# Tuning a minibinder against the nucleoside diphosphate kinase regulator

The target is the bacterial nucleoside diphosphate kinase regulator: MHVENVEPIIVSTLDMDRISELLDTLPVLDKQLEQLEMELDRATIVAPNEMPGDVVTMNSTVTFKLLESGKTMEKTLVYPNEVKSEQDVSVFAPVGSALLGLSVGQKLKWPLPGGNTQTIEIVEISYQPERSGDFSL

The starting binder is a 90-residue minibinder: SHEEREREAIAELLRERMERLYALYVEAAGGDVPAAYYEFVQQIYPGLAQLIEMGELSGDEAFEELKEIFRRMLKKKGLPPDVDFERAAR

Computed backbone of the complex, before any changes:
Amino acid sequence: MHVENVEPIIVSTLDMDRISELLDTLPVLDKQLEQLEMELDRATIVAPNEMPGDVVTMNSTVTFKLLESGKTMEKTLVYPNEVKSEQDVSVFAPVGSALLGLSVGQKLKWPLPGGNTQTIEIVEISYQPERSGDFSL
Amino acid sequence: SHEEREREAIAELLRERMERLYALYVEAAGGDVPAAYYEFVQQIYPGLAQLIEMGELSGDEAFEELKEIFRRMLKKKGLPPDVDFERAAR
Repeated sequence: MHVENVEPIIVSTLDMDRISELLDTLPVLDKQLEQLEMELDRATIVAPNEMPGDVVTMNSTVTFKLLESGKTMEKTLVYPNEVKSEQDVSVFAPVGSALLGLSVGQKLKWPLPGGNTQTIEIVEISYQPERSGDFSL
Repeated sequence: SHEEREREAIAELLRERMERLYALYVEAAGGDVPAAYYEFVQQIYPGLAQLIEMGELSGDEAFEELKEIFRRMLKKKGLPPDVDFERAAR
């Protein structure tokens, strides 16, 4: 499925390498992961120390809104094996896959399981490793 | 709230169904399943559960999604997709 996002997402070289390696281990991709792979294929790639501070990266803590339902949530975007609590969302989970590489204020329509689509809006990033100098996470 | 607790129970039922689907998949594959496949399946459930708990996905829709993922896994192994996944609904 083609997503109507005209702006490429922004992904660090570090996150791209790690995410790509993990994607290669998966037995299959669902629709959300196929979409993530398409977005990564056209992403703007930057060095971690050049990452804009208002972009969602791996291990960022993000406040976002699901516009159709009106819900606002705060989650930490993590690698799949690093989910520790309800506050974490895997980058390979349906909502988590949509967050990577979006800027504060950006909206994106994203497919969800069950044939539904949500518009996700990034409201705030309270922690970004790159902005904080934590390049080894 | 009562509704949040109900959605949590539906999400927990999905976990039980996922485990049964995986067991059926392993049986259909003759036990020849890399350990990474279980890890992958374990990563799918939390995302679907989160959507149920958020009210963005029904339990039935989540179960259909799980079944579709397992059908894709069967297809990738060249196996027929006629496994009785409805047994996992119990």

The site combines several nonpolar patches with a polar rim. One target loop presents L26, P27 and V28 to the binder's second and third helices, with acidic D30 and E34 close by. The target's P94 and P113 meet binder leucines, while its L66, S69 and Q118 face the loop between those helices.

All structures and binding changes described here are computed predictions, not laboratory measurements. Each variant is built on and compared with the current lead, the best design so far.

## Y37E+Q43F+K76R

In the starting binder, Y37 rests on target P27 and Q43 grazes target L26 and P80, both from helix 2. K76, in helix 3, lies against target P27 and V28 and hydrogen-bonds to the P27 backbone.

For this trio, the model expects binding to rise, and it becomes the current lead. F43 settles against target P80, R76 keeps the lysine's contacts, and E37 has no consistent partner. A nonpolar ring on proline is a plausible source of the gain, although no substitution is tested alone.

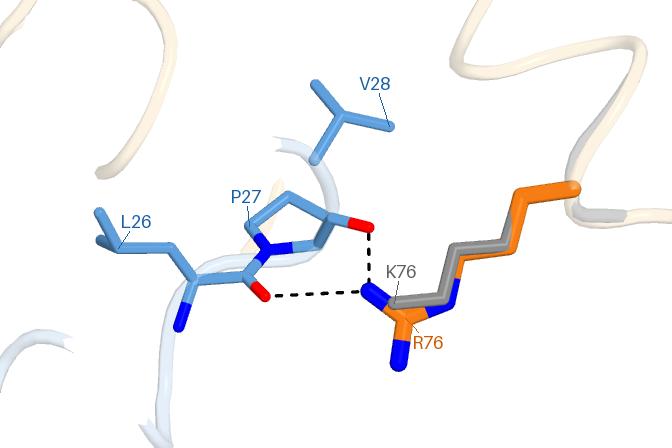
K76R beside target L26, P27 and V28, with the old side chain in gray, the new one in orange and target residues in blue. Dashes in these pictures mark polar contacts in a single prediction; only those that persist from model to model count as bonds in the text.

## M54Q+E61K+R72E

Binder M54 touches target M73 and makes a backbone hydrogen bond to target K71, while E61 lies on target G114. From helix 3, R72 covers target V28, hydrogen-bonds to the L29 backbone and forms a salt bridge with E34.

The combination likely disfavors complex formation strongly, and the model cannot place the binder reliably. One suspect is the charge reversal at 72, which would set a carboxylate against the target's acidic D30 and E34.

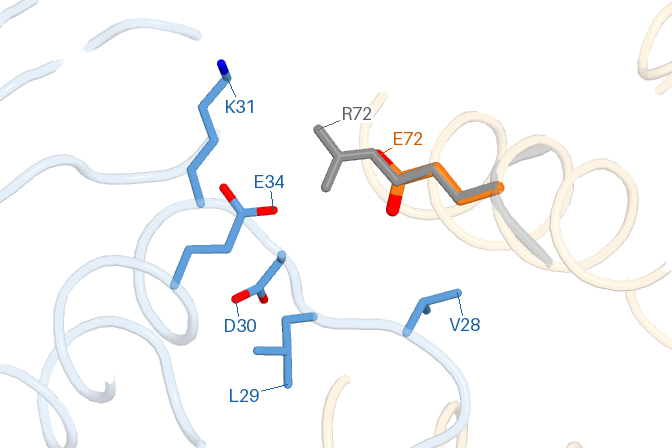
R72E overlaid on the earlier pose, near target V28, L29, D30 and E34.

## F40E

Binder F40, in helix 2, spreads its ring across target L26, P27 and V28.

Glutamate here is a probable severe impairment, leaving no dependable binding pose. Because the substitution comes alone, the loss belongs to position 40. It presumably both removes nonpolar packing and pushes a charge against side chains that cannot compensate for its lost water.

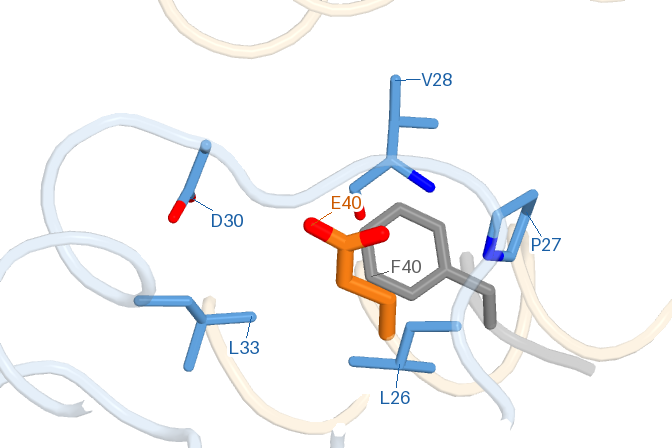
F40E with target L26, P27, V28, D30 and L33.

## F40I+E56I+E61M

Binder F40 covers target L26 to V28, and E61 meets target G114. E56, in the connecting loop, touches target L66, hydrogen-bonds to S69 and Q118, and pairs with the charge of K71.

For these substitutions, the model expects binding to fall. I40 no longer reaches target L26, I56 trades its polar network for contact with target L112, and M61 stays on G114. Binder F43 picks up target L26 and F92, but that apparently cannot make up for the losses.

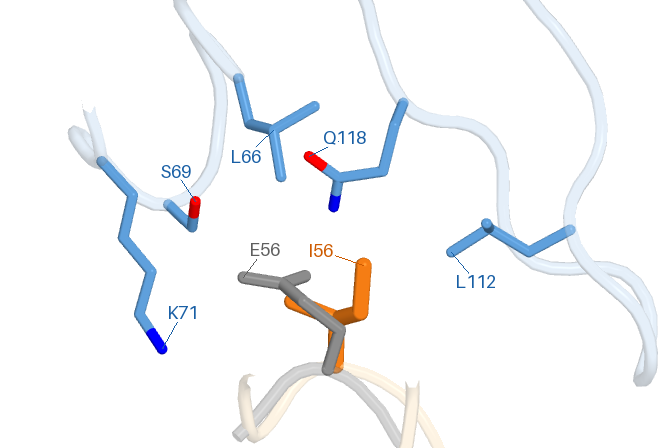
E56I among target L66, S69, K71, L112 and Q118.

## I44V+M73K

Binder I44, in helix 2, only brushes target D30. The binder's own M73, in helix 3, sits against target V28.

This pair likely works heavily against complex formation, and no convincing pose emerges. Lysine would bring a charge to a nonpolar contact, while the shorter valine might loosen local packing. Either could contribute.

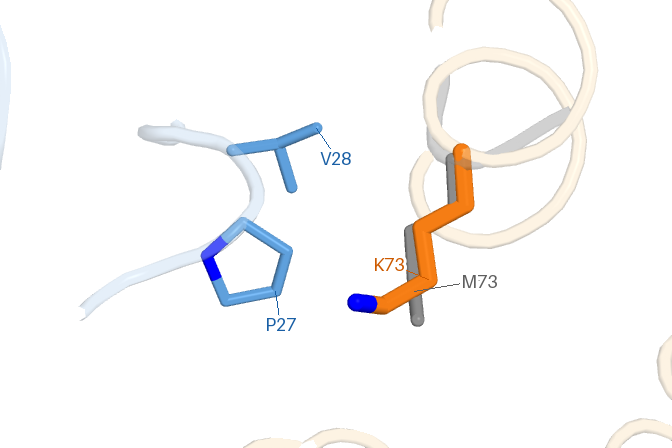
Binder M73K overlaid on the earlier pose, beside target P27 and V28.

## Q50A+M54A

Both positions lie in helix 2. Q50 hydrogen-bonds to the backbone of target D88, and M54 contacts target K71 and M73.

The double alanine is a probable wash and is not carried forward. The binder adopts a different pose, with A50 on target S69 and A54 lacking a stable partner. A similar result in another pose does not show that the original contacts were idle.

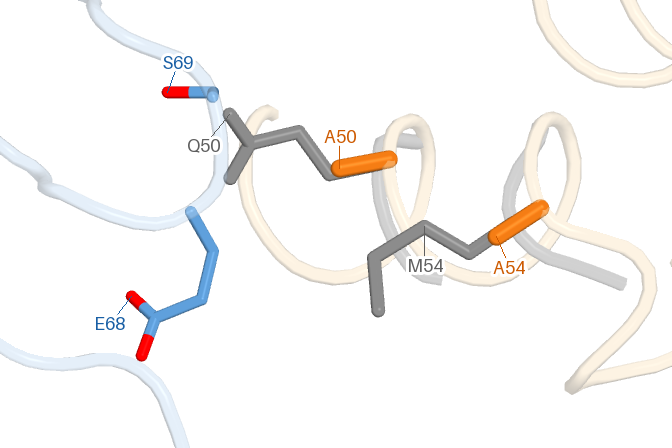
Q50A+M54A near target E68 and S69, with the old binder overlaid on the new pose.

## F43M+Q50E

In the current lead, F43 leans on target P80, and Q50 has its hydrogen bond to the target's D88 backbone.

Here the model expects stronger binding, making this variant the current lead. M43 reaches target L26, P80 and F92 together, and E50 forms a salt bridge with target K75. Flexible methionine may fit this nonpolar patch better than a rigid ring. The charge pair may also help, but their shares cannot be separated.

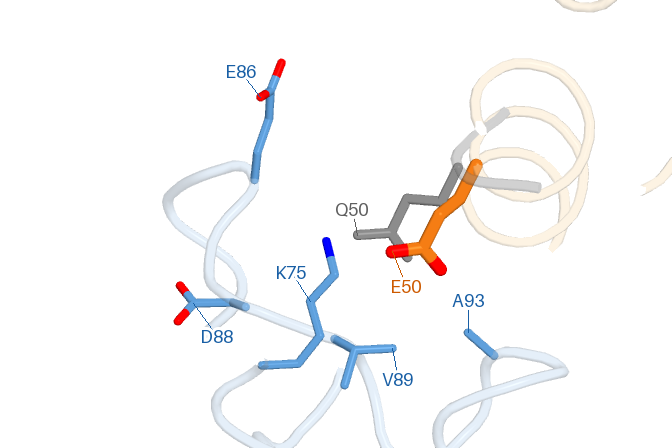
Q50E with target K75, E86, D88, V89 and A93.

## F40L+M73V

Binder F40 and M73 converge on one target loop, the first spanning L26 to V28 and the second touching V28.

F40L+M73V likely disfavors complex formation. V73 still meets target V28, but L40 retains only L26 and P27. Both replacements are nonpolar, which suggests that this loop needs size and shape as well as hydrophobicity.

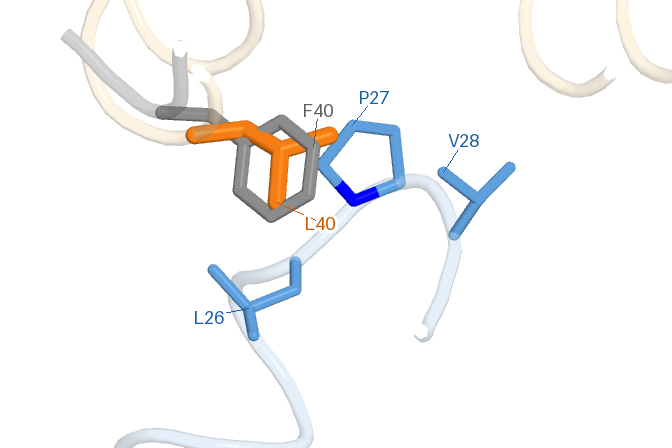
F40L against target L26, P27 and V28.

## E37D

Binder E37 had no consistent partner when it was introduced, but in the current lead's model it rests on target P27.

Shortening it to aspartate probably makes no real difference, so E37 stays. D37 keeps the charge and just skims P27, suggesting that this contact contributes little.

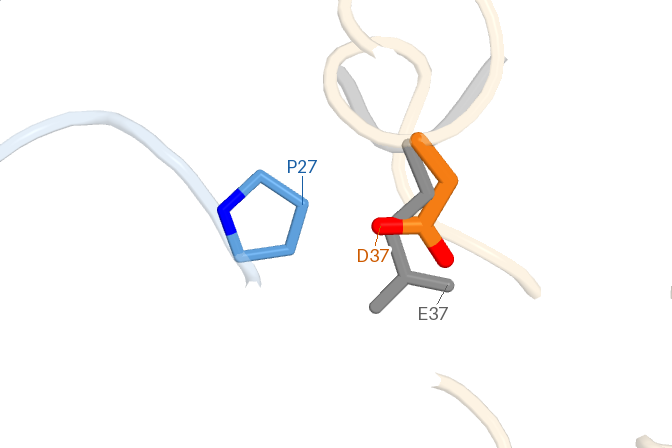
E37D beside target P27.

## E56H+R72W+R76V

Binder E56 engages target L66, S69, K71 and Q118. R72 contacts target V28, L29 and E34, while R76 lies over target P27 and V28 and bonds to the P27 backbone.

The model expects binding to drop sharply and finds no trustworthy pose. Valine cannot make arginine's side-chain hydrogen bond, tryptophan may be too bulky, and histidine is a poor stand-in for a carboxylate. The damage could come from any or all of these.

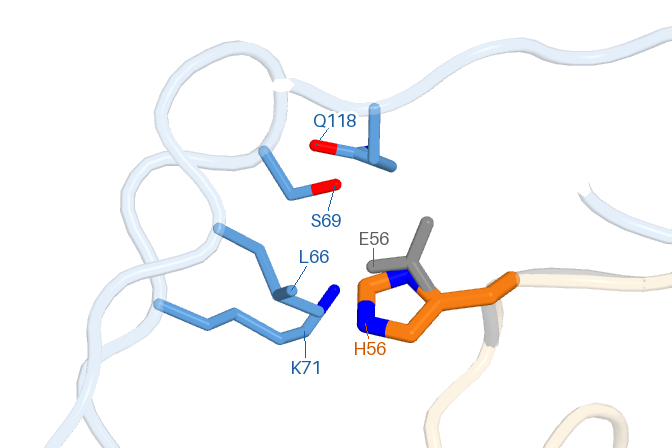
E56H overlaid on the earlier pose, among target L66, S69, K71 and Q118.

## F40V+M43E+L51E

These positions line helix 2. F40 covers target L26 to V28, M43 meets target L26, P80 and F92, and L51 sits on target P94 and P113.

The set is likely a major obstacle to complex formation, with no reliable placement of the binder. Shrinking one side chain and charging two others plausibly spoils much of the helix's nonpolar binding face.

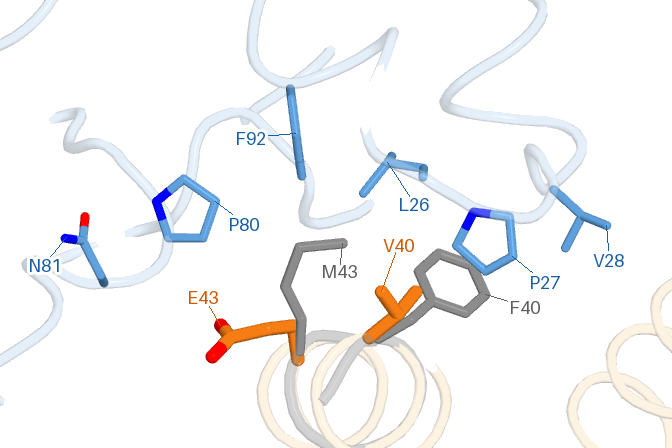
M43E and F40V overlaid on the earlier pose, with target L26, P27, V28, P80 and F92.

## H2E+R76K

Binder H2, in helix 1, has no lasting contact with the target. R76 holds target P27 and V28 through packing and a hydrogen bond to the P27 backbone.

The predicted result is a draw, and the current lead stands. E2 also stays off the target, while K76 loses the hydrogen bond and only grazes the loop. That bond therefore seems dispensable.

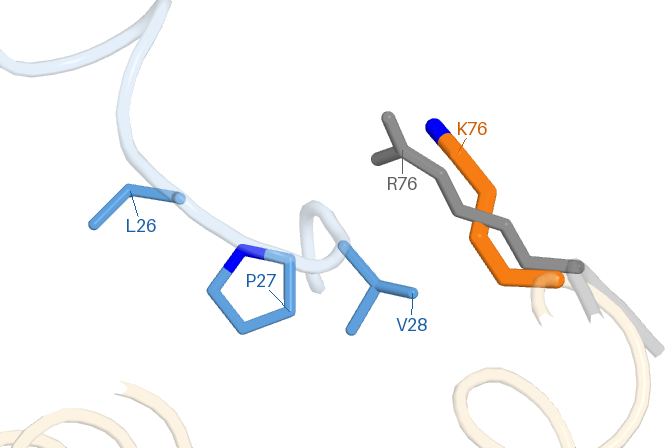
R76K beside target L26, P27 and V28.

## M43L+L51E+L57F

Binder M43 occupies the target patch of L26, P80 and F92. L51 touches target P94 and P113, and L57 meets P113 from the connecting loop.

For this variant, the model expects a steep fall in binding and settles on no clear pose. Both variants containing L51E fare this way, pointing to a cost for placing charge against the prolines. Neither isolates it, however, and the new shapes at 43 and 57 could also matter.

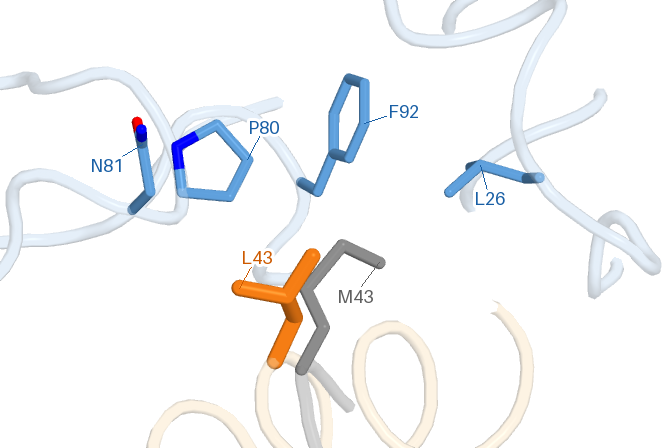
M43L with target L26, P80, N81 and F92.

## G47H+M73S

Binder G47, in helix 2, lightly touches target A93 and P94. Binder M73 rests on target V28.

Together these substitutions likely hinder complex formation severely, and the binder's position becomes uncertain. Histidine may crowd a spot where glycine lets the helix approach closely, while small, polar serine would leave V28 less covered.

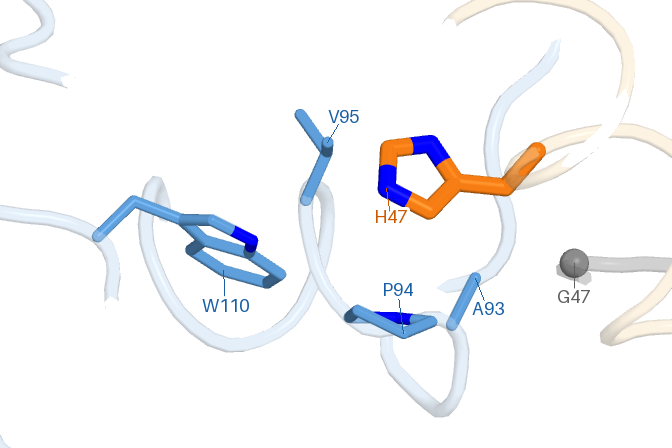
G47H near target A93, P94, V95 and W110.

## P46A

Binder P46 sits within helix 2 and makes no regular contact with the target.

P46A is a probable improvement and becomes the current lead. A46 does not touch the target either, and the one new feature, binder R7 approaching the similarly charged target K71, does not explain the gain. Proline lacks the backbone NH used in helical hydrogen bonding, so alanine may steady the helix that carries much of the interface.

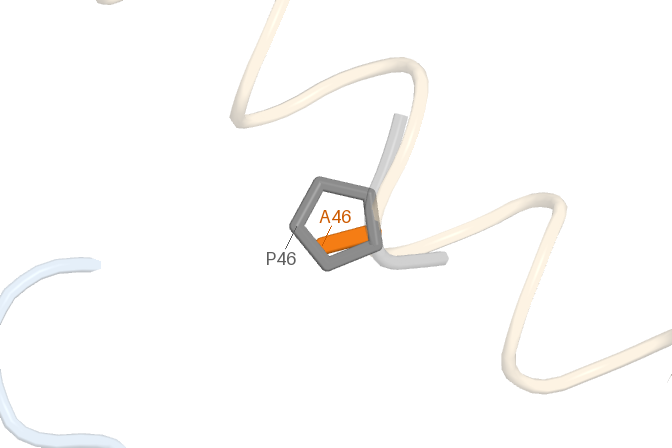
P46A, with no target residue close enough to be drawn.

## M43Q+G59T+P80R

Binder M43 contacts target L26, P80 and F92. Neither G59 in helix 3 nor the binder's own P80, in a loop, has a steady target partner.

The model expects this combination to weaken binding. Q43 keeps only target P80, while T59 and R80 remain off the interface, and binder R7 is no longer close to target K71. Lost nonpolar packing at 43 is the simplest explanation, though the other substitutions could affect the fold.

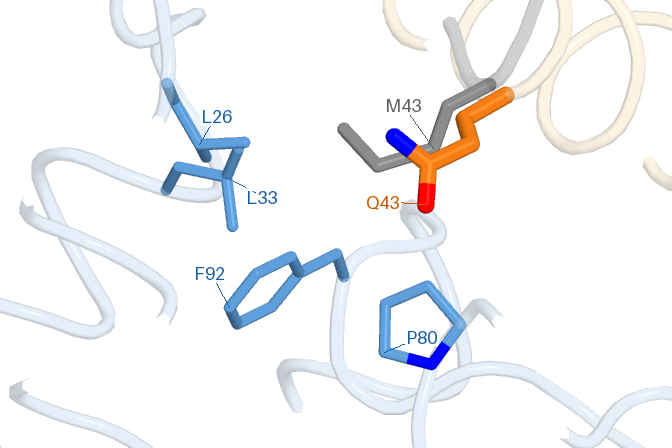
M43Q with target L26, L33, P80 and F92.

## F40A+L51I+E61M

Binder F40 spans target L26 to V28, L51 lies on target P94 and P113, and E61 touches target G114.

This trio likely disfavors complex formation by a wide margin. I51 keeps both prolines and adds target L112, and M61 stays on G114, but A40 reaches only target P27. Binder M43 also loses target P80, and R72 loses its packing on target V28. Removing the ring at 40 may therefore loosen neighboring contacts too.

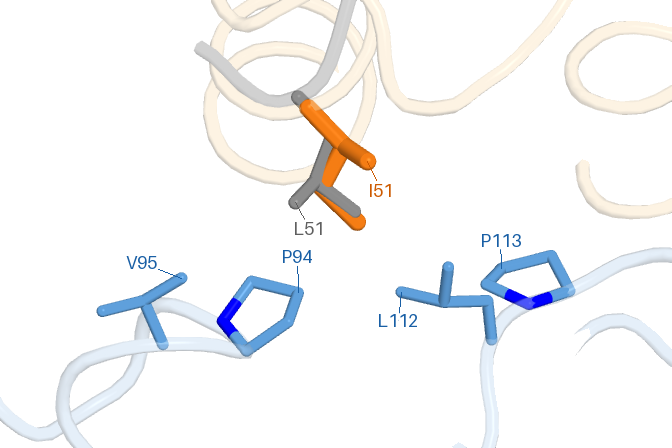
L51I among target P94, V95, L112 and P113.

## F40Y+E50G+R72M

Binder F40 covers target L26 to V28, and R72 engages target V28, L29 and E34. In the current lead, E50 has no salt bridge and merely brushes target K75, D88, V89 and A93.

The variant is a probable tie and is not adopted. Y40 preserves the ring's packing and adds a hydrogen bond to the target's V28 backbone. G50 loses contact, M72 keeps only V28, and binder E65 comes near the like charge of target D30. The polar contacts at 50 and 72 may be optional, or tyrosine may offset their loss.

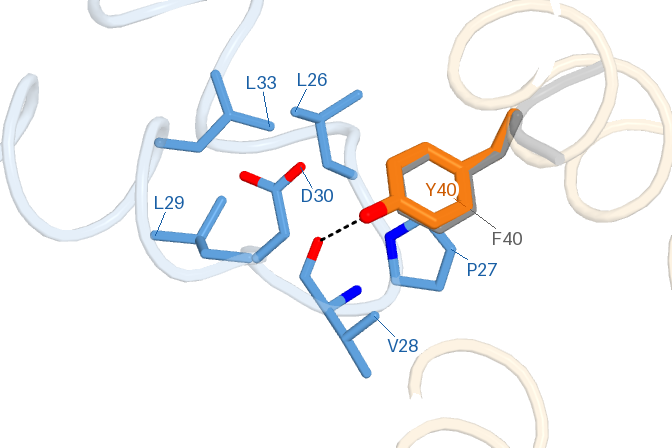
F40Y with target L26, P27, V28, L29, D30 and L33.

## Y37E+Q43M+P46A+Q50E+K76R

The best design overall is the lead established by P46A. It has a confidently modelled interface and is predicted to bind far better than the starting binder.

Its sequence is: SHEEREREAIAELLRERMERLYALYVEAAGGDVPAAEYEFVQMIYAGLAELIEMGELSGDEAFEELKEIFRRMLKRKGLPPDVDFERAAR

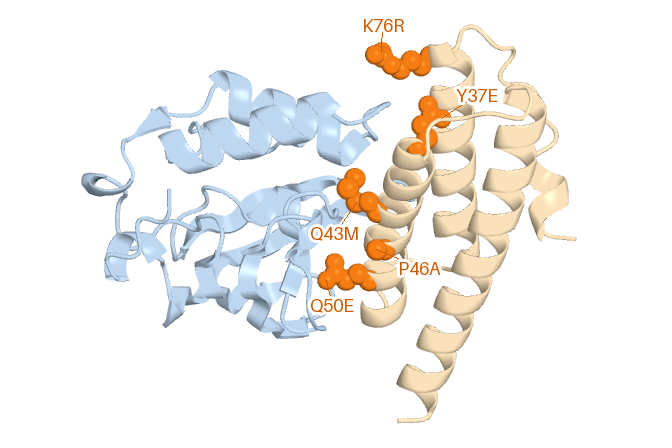
The whole final complex, with the target in pale blue, the binder in pale orange and side chains that differ from the start as orange spheres.

## What this target wants from a binder

The predictions favor an aromatic ring at binder position 40, covering target L26, P27 and V28. Phenylalanine serves, and tyrosine appears compatible, whereas every variant with a smaller or charged residue there loses ground. At 43 they favor methionine, which spans target L26, P80 and F92. Alanine is preferred to proline at 46, probably for the sake of the helix.

Evidence from combined substitutions supports keeping binder L51 and L57 on the target's P94 and P113 patch, M73 on target V28, a small residue at 47, and E56 within reach of target S69 and Q118. There appears to be more freedom at binder positions 37 and 50, and room for lysine at 76 or, in one combination, methionine at 72.

Above all, the predictions argue against putting charges on the binder's nonpolar face at 40, 43, 51 or 73, shrinking the side chains that cover the target's L26 to V28 loop, and, more tentatively, pointing an acid from position 72 toward target D30 and E34.